# Reading a minibinder interface on a HEAT repeat protein, one replacement at a time

The surface this binder covers is a patch of helices and loops rich in lysine and arginine, with a few polar residues, a few greasy ones and an occasional acid mixed in. It belongs to a HEAT repeat domain-containing protein from Bacilli, and the chain used here may be only one domain of it. The binder is an 89-residue helical minibinder. All structures here are models, and every gain or loss in binding is a computed prediction, not a laboratory measurement.

Target sequence: MKQFETALPEQYETLKKQANYTSSWRERLDAVEKLSAYQHDKIIDLLLNRMQHDTVYKVQVAAYEALVALGEDVEKPSPARFDIIKGTDKIFLRVKKSLPKDHTVADFADKLKRMRLDVFDAYEGDKGVQFMNWLEERWAKL

Starting binder sequence: SAVEKLLQKFAKMVEDFGSDEFQEAYEAQRQLLRRELQNARNLNDEAQQAEVRQKLQALKEFFPVILPQIRAYEAAGGTGGARAAAAAQ

Structure prediction before any mutation:
Amino acid sequence: MKQFETALPEQYETLKKQANYTSSWRERLDAVEKLSAYQHDKIIDLLLNRMQHDTVYKVQVAAYEALVALGEDVEKPSPARFDIIKGTDKIFLRVKKSLPKDHTVADFADKLKRMRLDVFDAYEGDKGVQFMNWLEERWAKL
Amino acid sequence: SAVEKLLQKFAKMVEDFGSDEFQEAYEAQRQLLRRELQNARNLNDEAQQAEVRQKLQALKEFFPVILPQIRAYEAAGGTGGARAAAAAQ
Repeated sequence: MKQFETALPEQYETLKKQANYTSSWRERLDAVEKLSAYQHDKIIDLLLNRMQHDTVYKVQVAAYEALVALGEDVEKPSPARFDIIKGTDKIFLRVKKSLPKDHTVADFADKLKRMRLDVFDAYEGDKGVQFMNWLEERWAKL
Repeated sequence: SAVEKLLQKFAKMVEDFGSDEFQEAYEAQRQLLRRELQNARNLNDEAQQAEVRQKLQALKEFFPVILPQIRAYEAAGGTGGARAAAAAQ
């Protein structure tokens, strides 16, 4: 039987910033895992926000599992059916426009990471090992 | 301050961008900040909302100062980014 801390963690502000860091799903996941030890309303709010609104399904599921373990009555979120970021084609076209006409997909990926780390990171997290294949297919149709 | 750090990071990122790249980077940074603002609203975090609004305002004031300078530099036959345009002032 798991025991939870009921007091707010000492590093609450740091963990809150980490849980909300838009440019790294791995940092948000790490924060969600650390927050899961605390049965406190503010922690539950952070976990609910990640479960409901995170762009990366792995982070949503981790937040869901933490909430269930903390005794919350929540439903597991469904994976997105569409692009996890609204306007992905528009964003990608703008990145392509900033590059020479003869650029490679590697050049495109590097520029996307530089200009929109949040978008690069989210799709890397969403697509996992298939990310570069997915990116190349998407890039070829621009 | 958080605003100064934002502007320093953004200025560094765009220092070699031409006007098209600068405009796209500006819009990208603005969209990122708007997402941060929405997250702060979801959590009812008024202090974070205020900080992000200050960042958005600073970025909004920065853009129209620099973009015309880059365009003027390009029209005169120059190549380069915001750093080169600022130095030419």

On the target, the patch runs from Lys16 through the loop at Tyr21, Thr22 and Ser23, takes in Asp45 to Thr55, and continues from Arg94 to Asp118. The binder meets it mostly with helix 2. Near the start of that helix, binder Glu21 and Glu24 pair with target Lys111 and Arg94. Further along, binder Leu32 packs on target Asp118, and binder Asn39, Asn42 and Leu43 sit by target Asn20, Leu46, Asn49 and Arg50. Binder Met13, Asp16 and Phe17 lie around target Arg114.

Each design below changes one or two binder residues in the working design, meaning the best one so far.

## Helix 3 and the length of helix 2

The first design carries Q48R, on binder helix 3. It scores below the starting design, which stays the working design. Gln48 has no steady contact with the target, and the model offers no reliable placement for Arg48. The contacts therefore don't explain the drop.

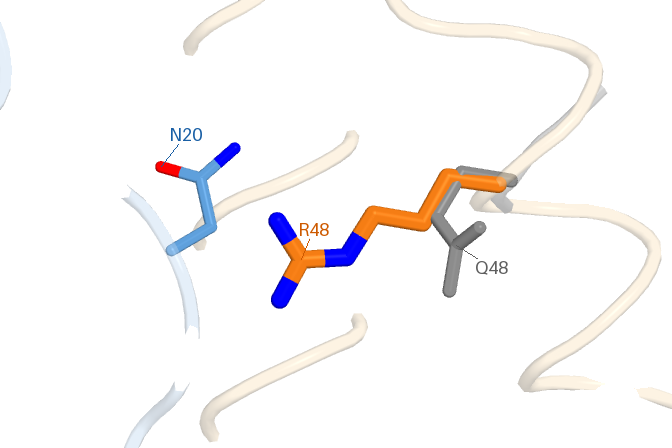
Close-up of Q48R near target Asn20, with the old side chain in gray, the new one in orange and the target in blue. Throughout, dashed lines are the polar contacts of just the one model drawn; some don't hold up in repeat predictions, and the text doesn't count them.

The next design combines A28Y and L43F, both on helix 2. It is predicted to diminish binding, so neither replacement is kept. In the working design, Ala28 packs on target Arg116, and Leu43 packs on target Leu46 and Asn49. Both new side chains are larger and aromatic, and may be harder to fit. The variant's pose is too uncertain to check this, and the pair can't be separated.

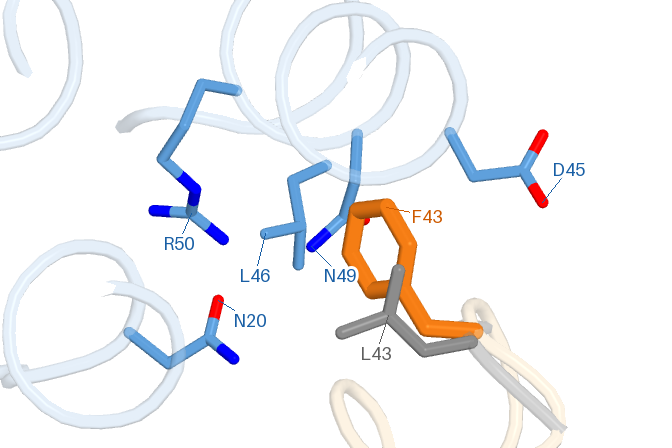
Close-up of L43F beside target Asn20, Asp45, Leu46, Asn49 and Arg50.

E21L changes a residue near the start of helix 2. Predicted affinity decreases, and the working design is unchanged. Glu21 packs on target Ser98 and forms a salt bridge with target Lys111. Leucine has no charge to offer that lysine, which probably accounts for at least part of the loss, though the modelled position of Leu21 can't be trusted.

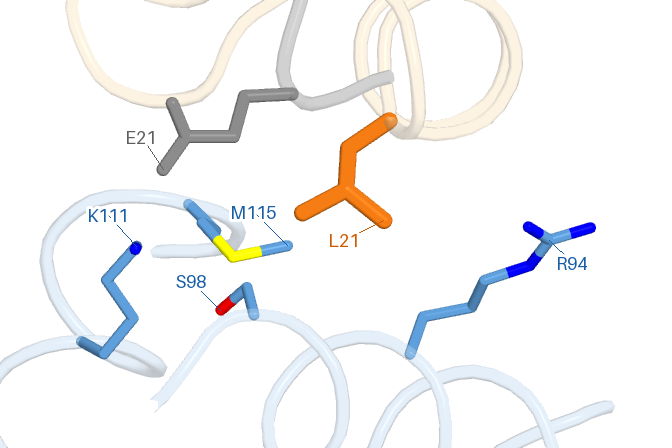
Close-up of E21L with target Arg94, Ser98, Lys111 and Met115.

## Helix 1, the loop after it, and the middle of helix 2

M13R sits on helix 1, next to target Arg114. It is predicted to boost binding by a large margin and becomes the working design. Met13 already makes a hydrogen bond through its own backbone to Arg114 and packs on it. Arg13 keeps both contacts, adds a side-chain hydrogen bond to the backbone of Arg114, and packs on target Leu117. The likely benefit is a polar side chain that can hydrogen bond where methionine's could not, even with another arginine so close.

Other contacts shift too. Binder Glu21 now packs on target Met115, and Glu24 gains packing and a salt bridge with target Arg116. Gln31 loses its hydrogen bond to Arg116, and Asn39 loses the one to target Asn49.

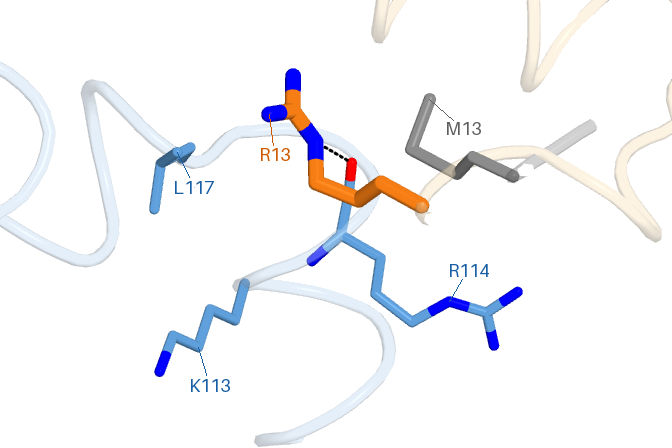
Close-up of M13R with target Lys113, Arg114 and Leu117.

L32S falls in the middle of helix 2. It scores far below the working design and is dropped. In the M13R design, Leu32 packs on target Thr22, Leu117 and Asp118, while its backbone hydrogen bonds to Thr22. Serine is smaller and polar, so it probably gives up much of that packing. No dependable pose shows what it does instead.

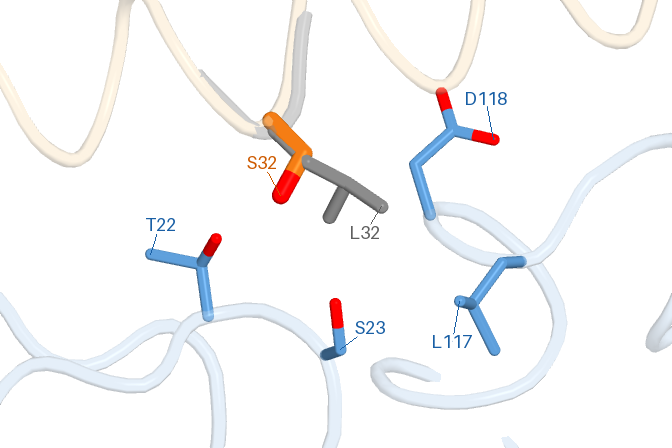
Close-up of L32S with target Thr22, Ser23, Leu117 and Asp118.

E36D, one turn further along, keeps the charge but shortens the side chain. The change is predicted to destabilize the complex, and Glu36 stays. Glu36 packs on target Thr22, whereas Asp36 only grazes Thr22 and Asn20. The shorter reach is a plausible cause. Elsewhere, binder Gln31 and Asn42 gain packing on target Asp118 and Asn49, and Asn39 regains its hydrogen bond to Asn49. Against that, Arg13 no longer packs on Leu117, Ala25 no longer packs on Met115, and Leu32 loses its backbone hydrogen bond to Thr22.

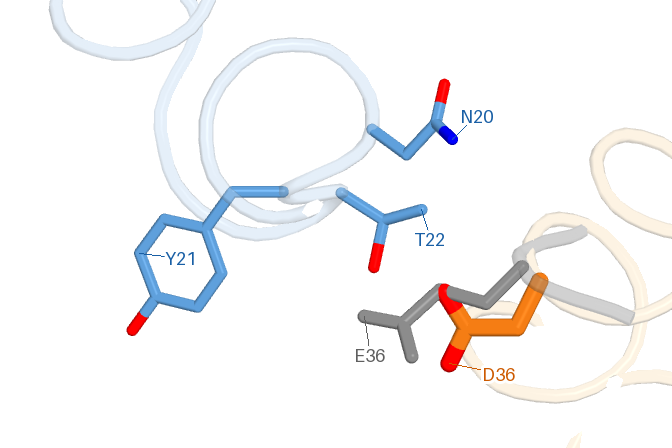
Close-up of E36D with target Asn20, Tyr21 and Thr22.

E21D returns to the start of helix 2, again trading one acid for a shorter one. Predicted affinity is essentially unchanged, and the working design keeps Glu21. Glu21 packs on target Ser98, Lys111 and Met115 and has a salt bridge with Lys111. Asp21 keeps that salt bridge and the packing on Met115, gives up the rest of the packing, and adds a salt bridge with target Arg94. Keeping the negative charge appears to be enough here.

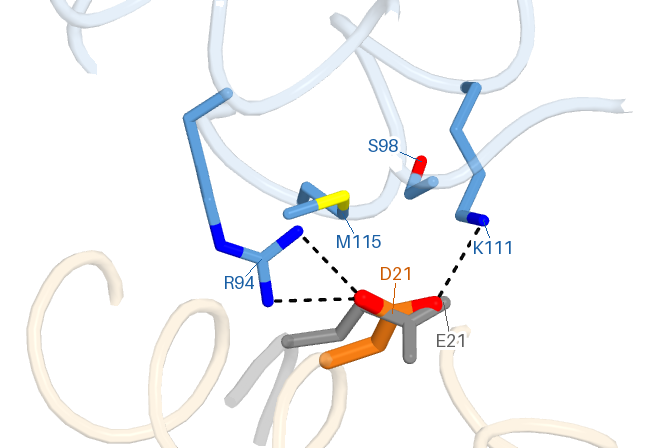
Close-up of E21D with target Arg94, Ser98, Lys111 and Met115.

The next design pairs F17R, in the loop after helix 1, with L32F. It scores far below the working design, which carries on as before. Phe17 packs on target Lys111, Arg114 and Met115, so an arginine there would bring positive charge towards two positive residues. That may hurt, but L32F could be as much to blame, and the pose is too uncertain to tell.

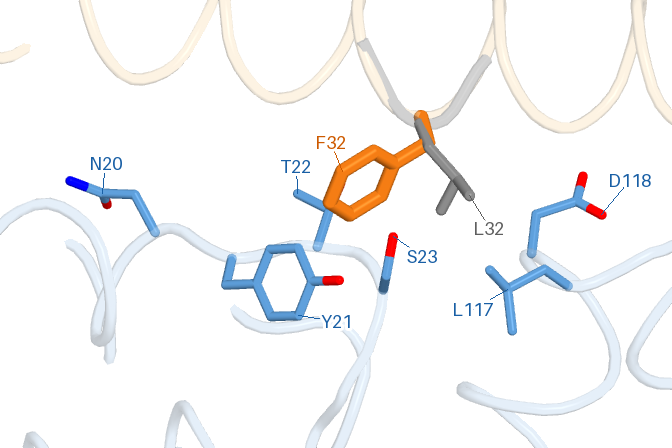
Close-up of L32F with target Asn20, Tyr21, Thr22, Ser23, Leu117 and Asp118.

## Further along helix 2, and back to its acidic start

N39S replaces one small polar residue with a smaller one. It scores level with the working design and is not carried forward. Asn39 hydrogen bonds to target Arg50, while Ser39 does so to target Asn20, Asn49 and Arg50. Meanwhile, Arg13 loses its packing on Leu117 and Glu36 its packing on Thr22, which may offset the extra bonds.

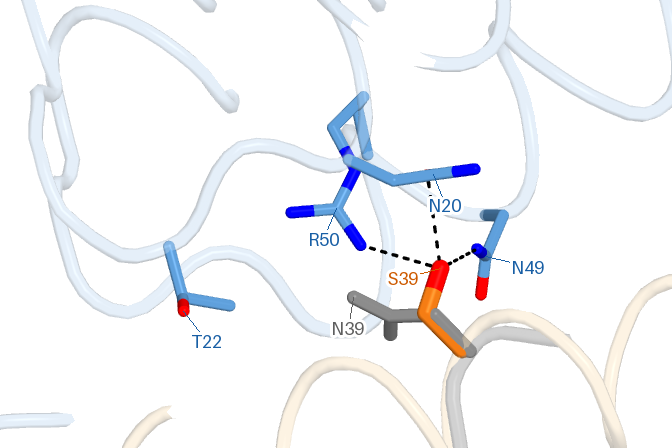
Close-up of N39S with target Asn20, Thr22, Asn49 and Arg50.

L32K comes together with E51D, on helix 3. The pair is predicted to diminish binding severely, and both are discarded. Leu32 has the packing described above, and Glu51 forms a salt bridge with target Lys17. Aspartate keeps Glu51's charge, while lysine puts a charge where leucine was packing. That makes L32K the easier suspect, but nothing here isolates it.

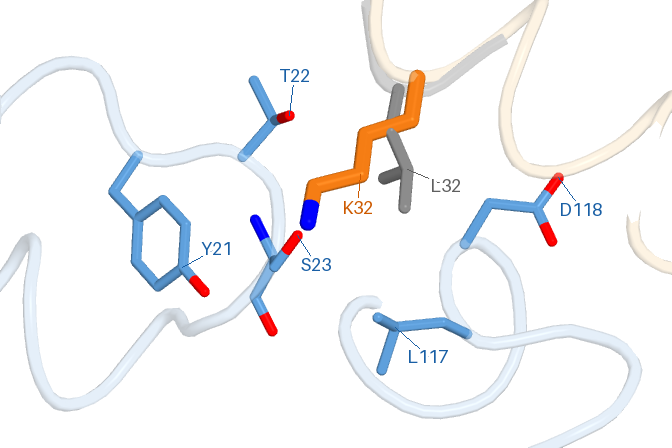
Close-up of L32K with target Tyr21, Thr22, Ser23, Leu117 and Asp118.

E24G and E36A each remove an acid from helix 2. Predicted affinity decreases sharply, and both glutamates stay. Glu24 packs on target Arg94, Met115 and Arg116, with salt bridges to both arginines, and Glu36 packs on Thr22. Losing negative charge beside two arginines is a reasonable explanation, though the share due to each replacement is unknown.

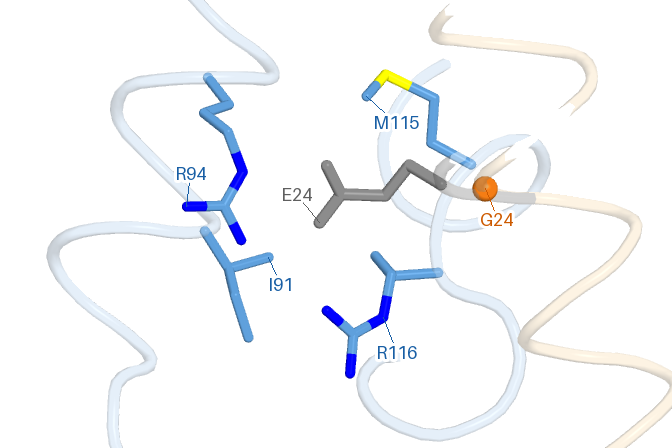
Close-up of E24G with target Ile91, Arg94, Met115 and Arg116.

E21Q keeps nearly the same size as glutamate but loses the charge. It is predicted to destabilize the complex strongly, and Glu21 remains. Gln21 holds no steady contact with the target, so the salt bridge to Lys111 and the packing around it are gone. With E21D level and E21L worse, the negative charge looks like the feature that matters.

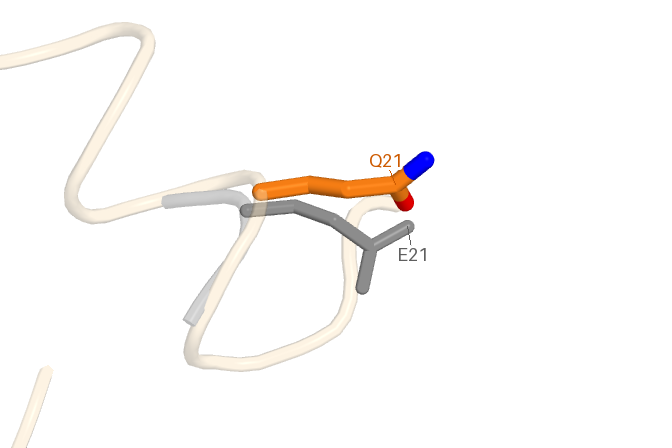
Close-up of E21Q, with no target residue close enough to be drawn.

R35Q and E36R are neighbours on helix 2. Together they score far below the working design, which is kept. Arg35 and Glu36 both pack on target Thr22. The two replacements remove one positive charge and turn a negative one positive, but without a reliable pose the contacts don't say which matters more.

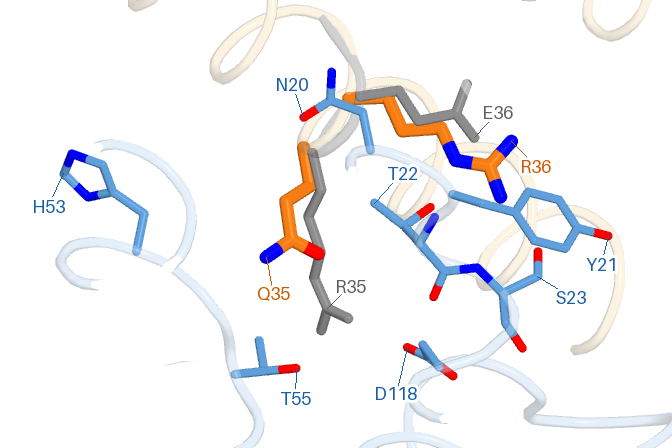
Close-up of R35Q and E36R with target Asn20, Tyr21, Thr22, Ser23, His53, Thr55 and Asp118.

## Around target Arg116 and Asp118

Q31R, on helix 2, is paired with R83K, on helix 4. The design is predicted to boost binding, a clear gain though not described as a large one, and it becomes the working design. Gln31 only brushes target Asp118, whereas Arg31 forms a salt bridge with it, despite lying near the like charge of target Arg116. Residue 83 has no steady target contact before or after. The new salt bridge is the visible candidate for the gain, but the two replacements were never tested apart.

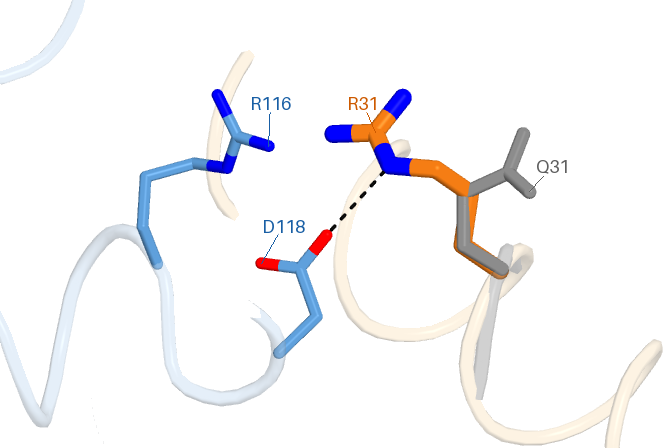
Close-up of Q31R with target Arg116 and Asp118.

L32R puts a long, charged side chain in the middle of helix 2. It scores far below the working design, so Leu32 stays. Leu32 still packs on Thr22, Leu117 and Asp118. Arginine could in principle meet Asp118, but its charge probably suits the rest of this partly greasy contact poorly.

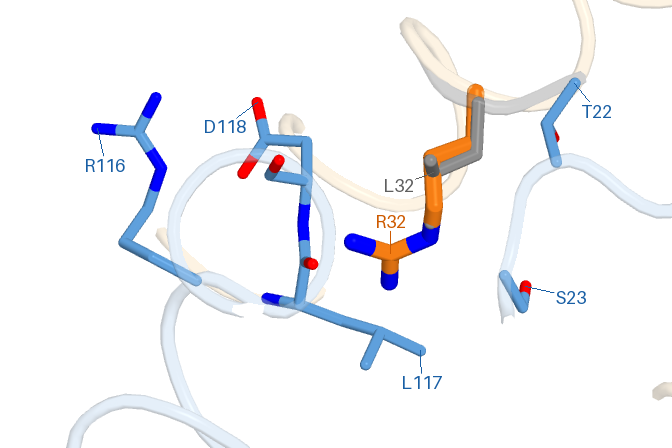
Close-up of L32R with target Thr22, Ser23, Arg116, Leu117 and Asp118.

E24L and L32Y arrive together. Predicted affinity drops heavily, and neither is kept. E24L removes the acid that pairs with Arg94 and Arg116, and L32Y swaps leucine for a bulkier aromatic. Either could be responsible.

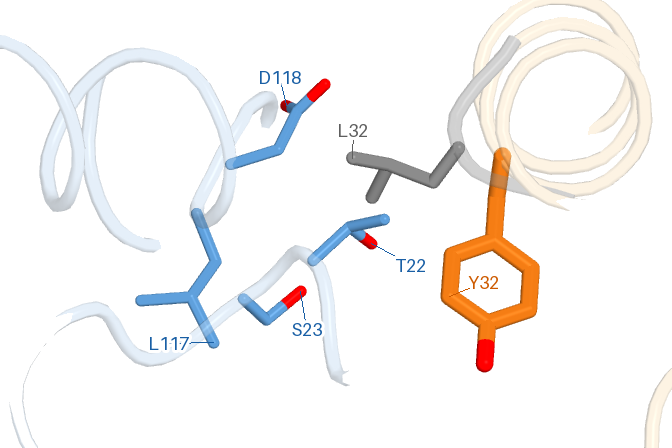
Close-up of L32Y with target Thr22, Ser23, Leu117 and Asp118.

L32N tries a neutral, polar side chain of roughly leucine's size. It is predicted to diminish binding by a large margin and is rejected. Since size changes little, the loss of greasy character is the likelier reason, although the pose of Asn32 is not dependable.

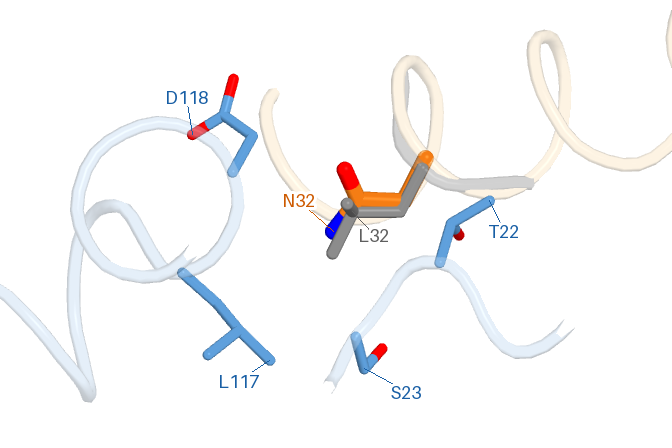
Close-up of L32N with target Thr22, Ser23, Leu117 and Asp118.

The best design overall is therefore the start plus M13R, Q31R and R83K, and it scores far above the starting design.

Final binder sequence: SAVEKLLQKFAKRVEDFGSDEFQEAYEAQRRLLRRELQNARNLNDEAQQAEVRQKLQALKEFFPVILPQIRAYEAAGGTGGAKAAAAAQ

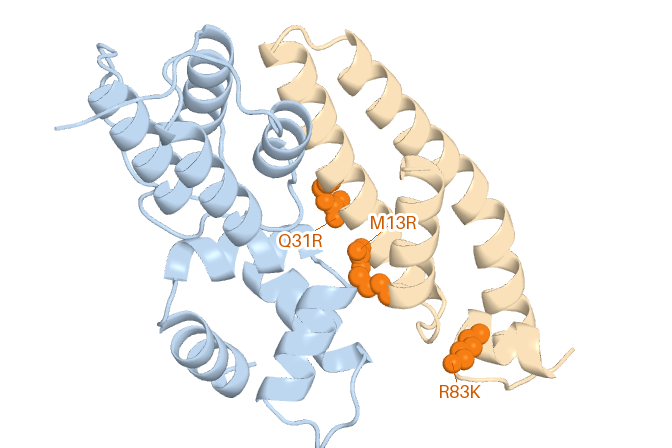
The whole final complex, with the target in pale blue, the binder in pale orange and the side chains that differ from the start as orange spheres.

## What this target wants from a binder

The predictions favor a binder that answers the target's positive charge with acids. Position 21 needs a negative charge: aspartate does as well as glutamate, while leucine and glutamine do worse. Glu24 also looks worth keeping beside Arg94 and Arg116, although it was only changed alongside other residues. At position 36, glutamate is favored over the shorter aspartate, and the less certain evidence from paired edits also speaks against alanine and arginine.

Position 32 should stay leucine, packed against Thr22, Leu117 and Asp118. Serine, arginine and asparagine each cost a great deal on their own, and phenylalanine, lysine and tyrosine appear only in pairs that also fail badly.

Arginine is favored at position 13, by Arg114, and probably at 31, where it can reach Asp118. Positive charge is thus not ruled out on this basic surface, provided it finds a partner. Position 39 accepts a small polar residue, either asparagine or serine. The changes to avoid are those that strip acids from the start of helix 2 or replace Leu32.